Editing a nanobody against a bacterial nucleotidyltransferase domain

The target is a bacterial nucleotidyltransferase domain-containing protein: MKSSAELDMVAGLADFLRSDENVIFAILFGSTAKGLSRKGSDLDVAISFREPPEGLEILAYIRSLSERAGRDVHLTILNSASALLRHQVMKYGRPITIKDRREYIGFREKTITDYQEYKYISGMNVYD

The starting nanobody, numbered sequentially like the target: EVQLVESGGGLVQAGGSLRLSCVASGIDVDDSMLAWYRQPPGNERDWVATIWVDLIAYADSVKGRFTVSRDNAKNTLYLQMNSLEPEDTATYYCWDEFQAIWGQGTLVTVSS

Every structure and outcome here comes from comparing computed models, and none is measured.

Step 1. The binder takes proline in place of Val53, arginine in place of Leu55, aspartate in place of Ala57 and asparagine in place of Glu97. The old residues touch, respectively, target Arg94; Ser3, Glu6 and Leu7; Ser4; and Ala11 and Arg18. Would this variant improve on the starting design? No, it is a large predicted setback. No reliable bound structure emerges, so contacts cannot explain it, and the start remains the current lead.

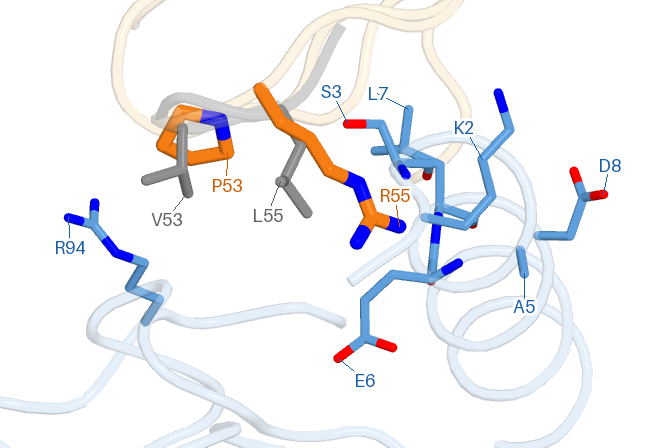
Arg55 and Pro53, laid onto the earlier pose near target Glu6, Leu7 and Arg94, with old side chains gray, new ones orange and target residues blue. Here and below, any dashes link polar atoms that lie close in one sampled model; some don't hold up in repeat predictions, and the text doesn't count them.

Step 2. Valine goes in place of Met33, glutamine in place of Glu97, and serine in place of both Phe98 and Ala100. Met33 covers target Leu7, Val10 and Ala11, Glu97 lies near Asp15, Phe98 covers Val10, Ala14 and Ile96, and Ala100 meets Arg18. Is this variant predicted to bind less well than the current lead? Yes, the predicted drop is large. Ser98 gains a backbone hydrogen bond with target Ile98, but Val33 only grazes Val10. Lost hydrophobic cover may outweigh the gain.

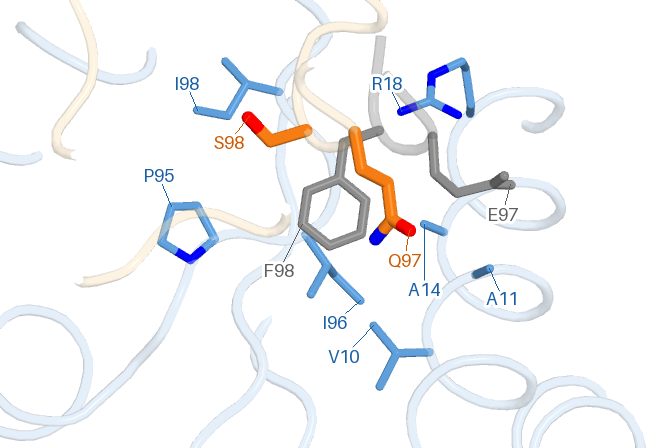
Ser98 and Gln97 with target Ala14, Arg18, Ile96 and Ile98.

Step 3. Try leucine in place of Met33, alanine in place of Val53, glycine in place of Asp54 and tyrosine in place of Glu97. The old residues meet the target's Leu7 to Ala11 stretch, Arg94, Gly35 (faintly) and Ala11, respectively. Is this tolerated without predicted loss of affinity? No, the loss is large. Leu33 misses target Leu7, and binder Phe98 loses Val10 and its bond to Arg18, perhaps loosening the grip on that helix.

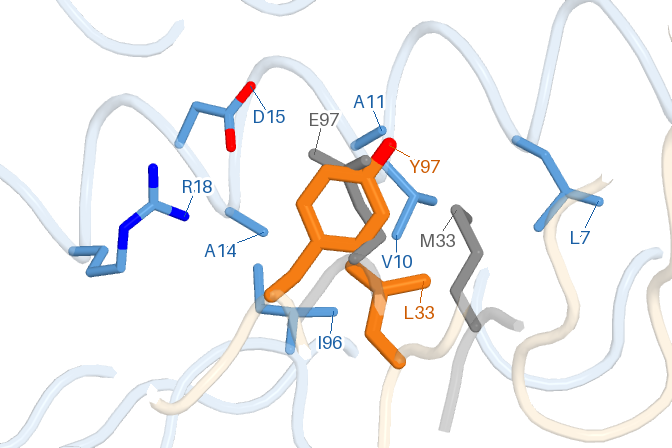
Tyr97 and Leu33 with target Leu7, Val10, Ala11 and Asp15.

Step 4. Now take glycine in place of Val53, arginine in place of Glu97 and valine in place of Phe98. Val53 rests on target Arg94, Glu97 faces the like-charged Asp15, and Phe98 spans Val10, Ala14 and Ile96. Is predicted binding better or worse? Better, and all three edits enter the current lead. Arg97 forms a salt bridge with target Asp15, while Val98 lies along Pro95 to Ile98 and pairs backbones with Ile98. Gly53 hardly reaches Arg94. Turning repulsion into attraction and fitting against the strand both plausibly help, though neither is tested alone.

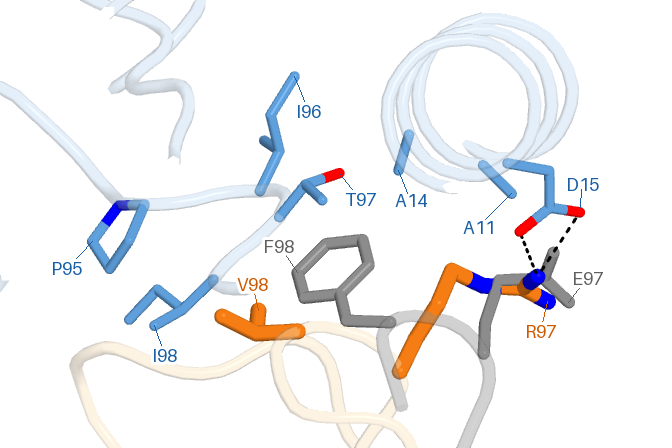
Val98 and Arg97 with target Asp15 and Pro95 to Ile98.

Step 5. Glycine comes in place of Asp30, serine in place of Gly53, histidine in place of Asp54 and isoleucine in place of Leu55. Asp30 has a backbone hydrogen bond to target Arg94, Gly53 and Asp54 brush Arg94 and Lys34, and Leu55 meets Ser3, Glu6 and Leu7. Would switching improve predicted binding? No, it is a lateral change, so the current lead stays. Gly30 keeps the bond, which needs no side chain. Ser53 adds one to target Arg94 while Ile55 loses Glu6, effects that may cancel.

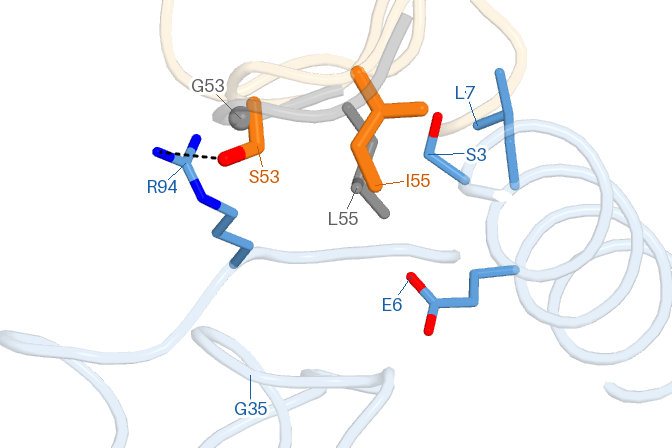
Ile55 and Ser53 with target Ser3, Glu6, Leu7 and Arg94.

Step 6. Consider asparagine in place of Asp31, leucine in place of Thr50 and tyrosine in place of Ala100. The old residues respectively skim target Arg94 and Pro95, touch Leu7, and touch Arg18. Is binding expected to weaken? Yes, a loss is predicted, and the edits are dropped. The new residues keep much the same partners, and binder Met33 shifts from target Val10 to Ile96. These contacts offer no clear explanation.

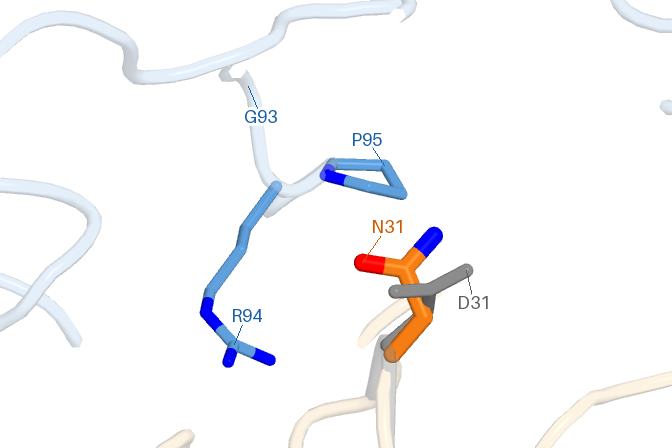
Asn31 with target Gly93, Arg94 and Pro95.

Step 7. Leucine goes in place of both Asp31 and Tyr58, glycine in place of Arg97 and tryptophan in place of Val98. Asp31 skims target Arg94 and Pro95, Tyr58 has no stable partner, Arg97 pairs with Asp15, and Val98 lines the Ile98 strand. Does predicted affinity survive? No, it falls sharply, and the model finds no convincing pose. Glycine cannot make the salt bridge and tryptophan may crowd the strand, but both explanations are conjecture.

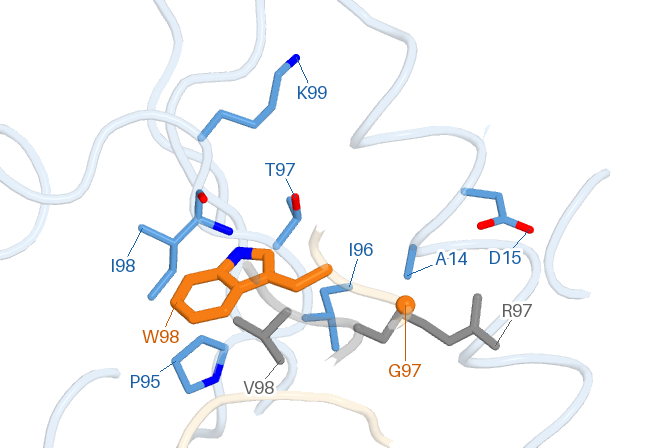
Trp98 and Gly97 with target Asp15 and Pro95 to Lys99.

Step 8. Take asparagine in place of both Asp31 and Arg97, and serine in place of Val98, again editing the residues by target Arg94, Asp15 and the Ile98 strand. Does this leave predicted binding better or worse? Far worse. Asn97 bonds to target Arg18 through backbone but makes no salt bridge. Ser98 retains the backbone pairing with Ile98 yet loses the packing around it, suggesting that this hydrogen bond is not enough by itself.

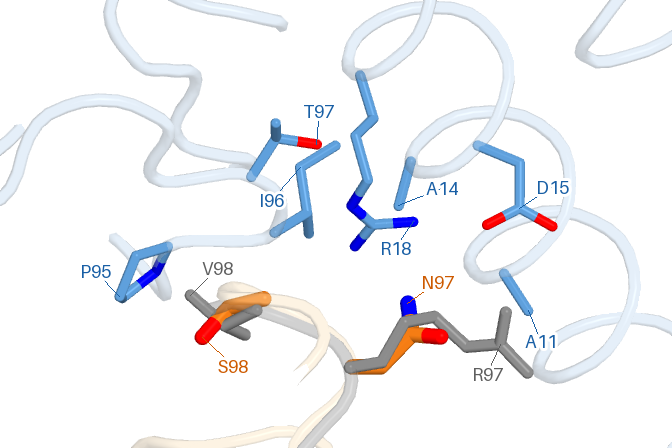
Ser98 and Asn97 with target Asp15, Arg18 and Pro95 to Thr97.

Step 9. The edits are leucine in place of Asp54, aspartate in place of Leu55, valine in place of Tyr58 and lysine in place of Arg97. Asp54 brushes target Lys34, Leu55 meets Ser3, Glu6 and Leu7, Tyr58 has no regular contact, and Arg97 pairs with Asp15. Would this beat the current lead? No, it is a major predicted setback. Lys97 preserves the salt bridge, so the cause may lie elsewhere. Asp55 puts a charge against hydrophobic target Leu7 and Leu36, and binder Trp52 loses Ala33.

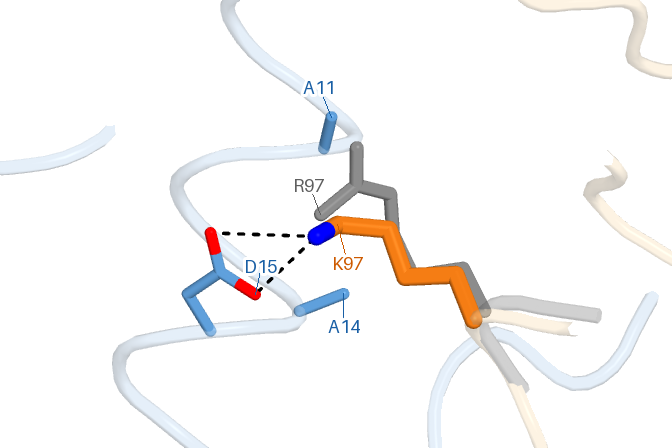
Lys97 with target Ala11, Ala14 and Asp15.

Step 10. Put glutamate in place of Asp28, isoleucine in place of Gly53, phenylalanine in place of Val98 and lysine in place of Ala100. Asp28 has no steady partner, while the others lie by target Arg94, the Ile98 strand and Arg18. Would this variant be expected to bind less well? Yes, predicted binding is weaker. Binder Lys100 and Asp31 gain salt bridges to target Asp15 and Arg94. However, Phe98 returns to Val10 and Ala14, and both it and binder Gln99 lose target Ile98. Leaving that strand may cost more than the charges recover.

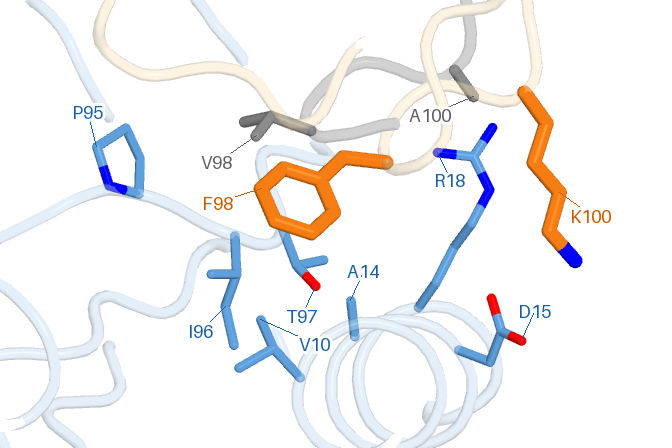
Phe98 and Lys100 with target Val10, Ala14, Asp15 and Ile96.

Step 11. Glutamate goes in place of Asp30, asparagine in place of Asp31 and tyrosine in place of Trp52. Both aspartates sit by target Arg94, and Trp52 spans Leu7, Val10, Leu28, Thr32, Ala33 and Arg94. Is this tolerated? Yes, predicted affinity is about unchanged, and the current lead stays. Glu30 keeps the backbone bond. Tyr52 gives up target Leu7, Thr32 and Ala33 but gains Ile96 and a hydrogen bond to Arg94's backbone, and Asn31 also bonds to Arg94. The polar gains may offset the smaller ring.

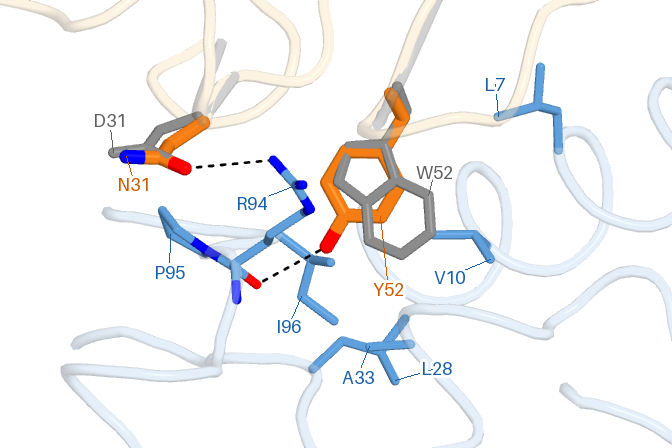
Tyr52 and Asn31 with target Val10, Leu28, Arg94 and Ile96.

Step 12. Try valine in place of Gly26, isoleucine in place of Leu55, arginine in place of Tyr58 and tyrosine in place of Val98. Gly26 has a backbone bond to target Arg101, Leu55 meets the Leu7 helix, Tyr58 lacks a stable contact, and Val98 lines the Ile98 strand. Is binding predicted to be better or worse? Much worse, with no dependable pose to inspect. Ile55 appeared in a neutral variant, whereas phenylalanine and tryptophan at 98 accompanied losses, so the bulky Tyr98 is a reasonable suspect.

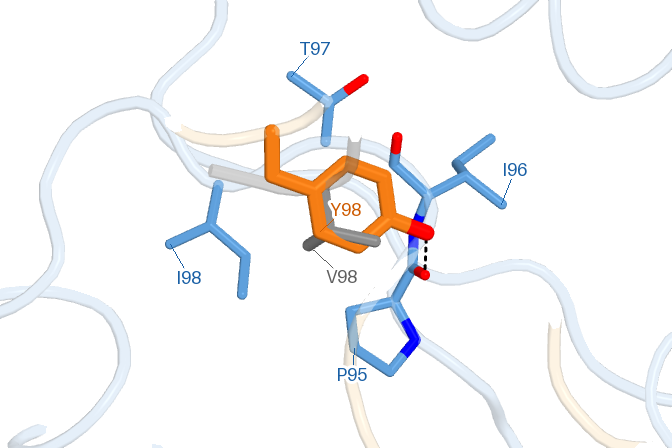
Tyr98 with target Pro95, Ile96, Thr97 and Ile98.

Step 13. The binder takes glutamate in place of Gly26, leucine in place of Asp30, phenylalanine in place of Met33 and threonine in place of Gly53. Gly26 and Asp30 make backbone bonds to target Arg101 and Arg94, Met33 covers Val10 and Ala11, and Gly53 grazes Arg94. Would switching improve predicted binding? Yes, and this variant becomes the current lead. Both backbone bonds persist, Phe33 also reaches target Leu7, Thr53 rests on Arg94, and binder Asp31 forms a salt bridge with Arg94. Fuller cover of the helix and the arginine probably helps, though the credit cannot be divided.

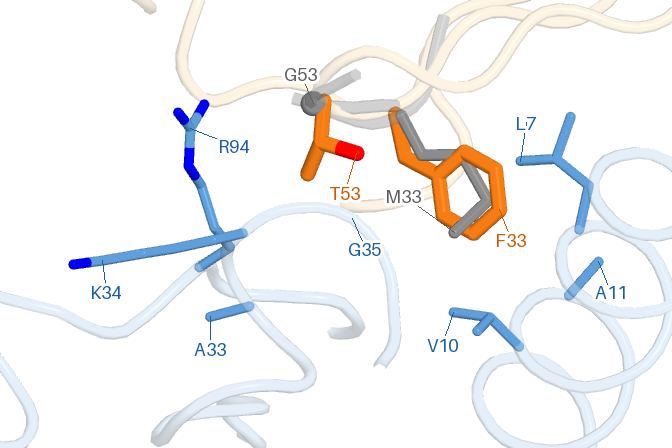
Phe33 and Thr53 with target Leu7, Val10, Ala11 and Arg94.

Step 14. Consider threonine in place of Asp31, tyrosine in place of Phe33, valine in place of Thr53 and serine in place of Gln99. Asp31 and Thr53 engage target Arg94, Phe33 covers Leu7, Val10 and Ala11, and Gln99 touches Ile98. Is binding predicted to suffer? Yes, it is expected to weaken, so the current lead stays. Val53 still meets target Arg94, and Tyr33 bonds to Leu7's backbone but loses Ala11. Thr31 forfeits the salt bridge and Ser99 scarcely reaches Ile98, losses that likely add up.

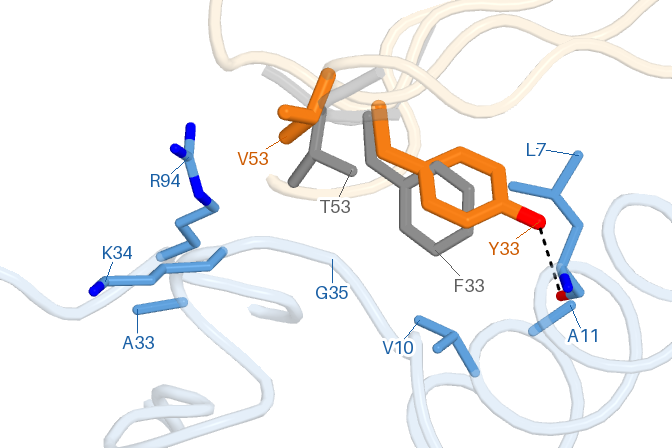
Tyr33 and Val53 with target Leu7, Val10, Ala11 and Arg94.

Step 15. Arginine goes in place of Glu26, leucine in place of Ile27, tyrosine in place of Leu55 and phenylalanine in place of Ala57. Glu26 bonds to target Arg101 and Ile27 brushes it, Leu55 meets Ser3, Leu7 and Gly35, and Ala57 meets Ser4. Is predicted affinity preserved? No, it drops steeply. Arg26 brings a like charge near target Arg101, Tyr55 leaves Leu7 as Phe57 reaches it, and binder Trp52 loses Arg94. Repulsion and displacement by the larger rings may both contribute.

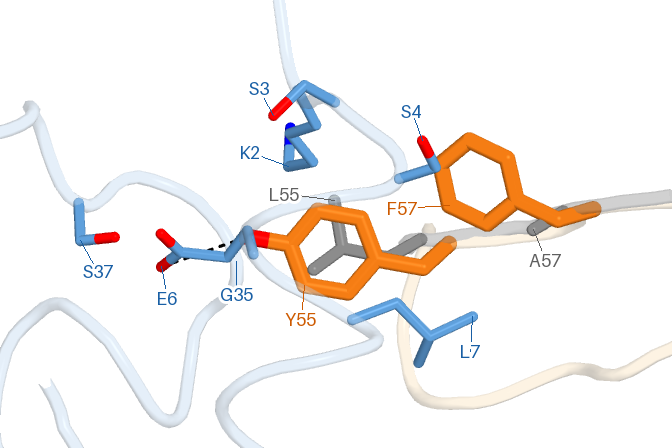
Tyr55 and Phe57 with target Lys2, Ser3, Ser4, Glu6 and Leu7.

Step 16. Take aspartate in place of Glu26, phenylalanine in place of Trp52, isoleucine in place of Val98 and tryptophan in place of Gln99. Glu26 bonds to target Arg101, Trp52 reaches from Leu7 to Ala33 and Arg94, and Val98 and Gln99 lie on the Ile98 strand. Is predicted binding better or worse? Far worse, so the edits are dropped. Trp99 reaches target Arg101, but Asp26 and binder Val2 lose it, and binder Ile98 misses Thr97. Phe52 sheds the same contacts as tyrosine did, without a hydroxyl that might compensate.

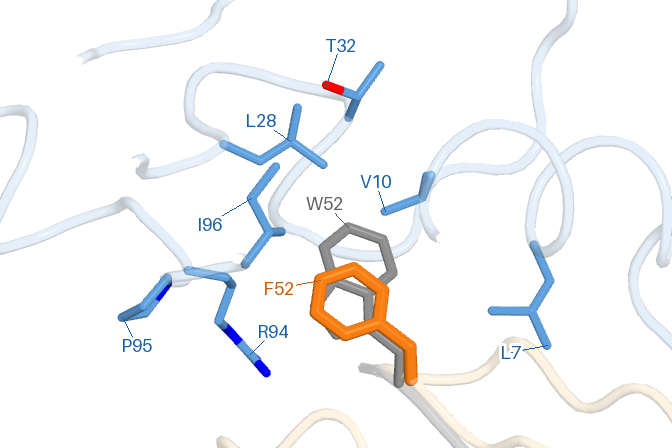
Phe52 with target Val10, Leu28, Arg94 and Ile96.

The best design overall comes from step 13 and also carries Arg97 and Val98 from step 4. It has a confidently modelled interface and is predicted to bind better than the start: EVQLVESGGGLVQAGGSLRLSCVASEIDVLDSFLAWYRQPPGNERDWVATIWTDLIAYADSVKGRFTVSRDNAKNTLYLQMNSLEPEDTATYYCWDRVQAIWGQGTLVTVSS

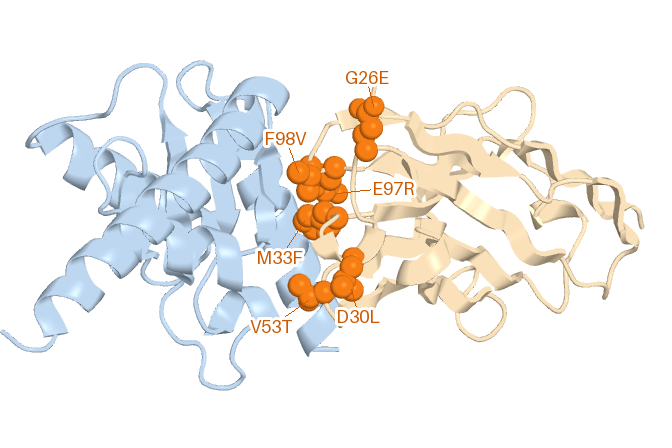
The final complex, with the target pale blue, the binder pale orange and side chains that differ from the start as orange spheres.

What does this target want? Since edits always come in groups, the answer is an inference. The predictions favor hydrophobic cover over target Leu7, Val10 and Ala11, supplied by binder Phe33, Trp52 and Leu55, with tyrosine a possible alternative at 52. They favor a positive side chain at binder 97 facing target Asp15, and a compact valine at 98 that packs along target Pro95 to Ile98, supported by binder Gln99. Around target Arg94 they favor binder Asp31 and a modest side chain such as Thr53, while position 30 works through its backbone and accepts varied residues.

They weigh against aromatic rings or serine at binder 98, charges at 55, a positive charge at 26 beside target Arg101, and edits that shrink position 33. A new salt bridge or hydrogen bond is unlikely to pay if the surrounding packing is lost.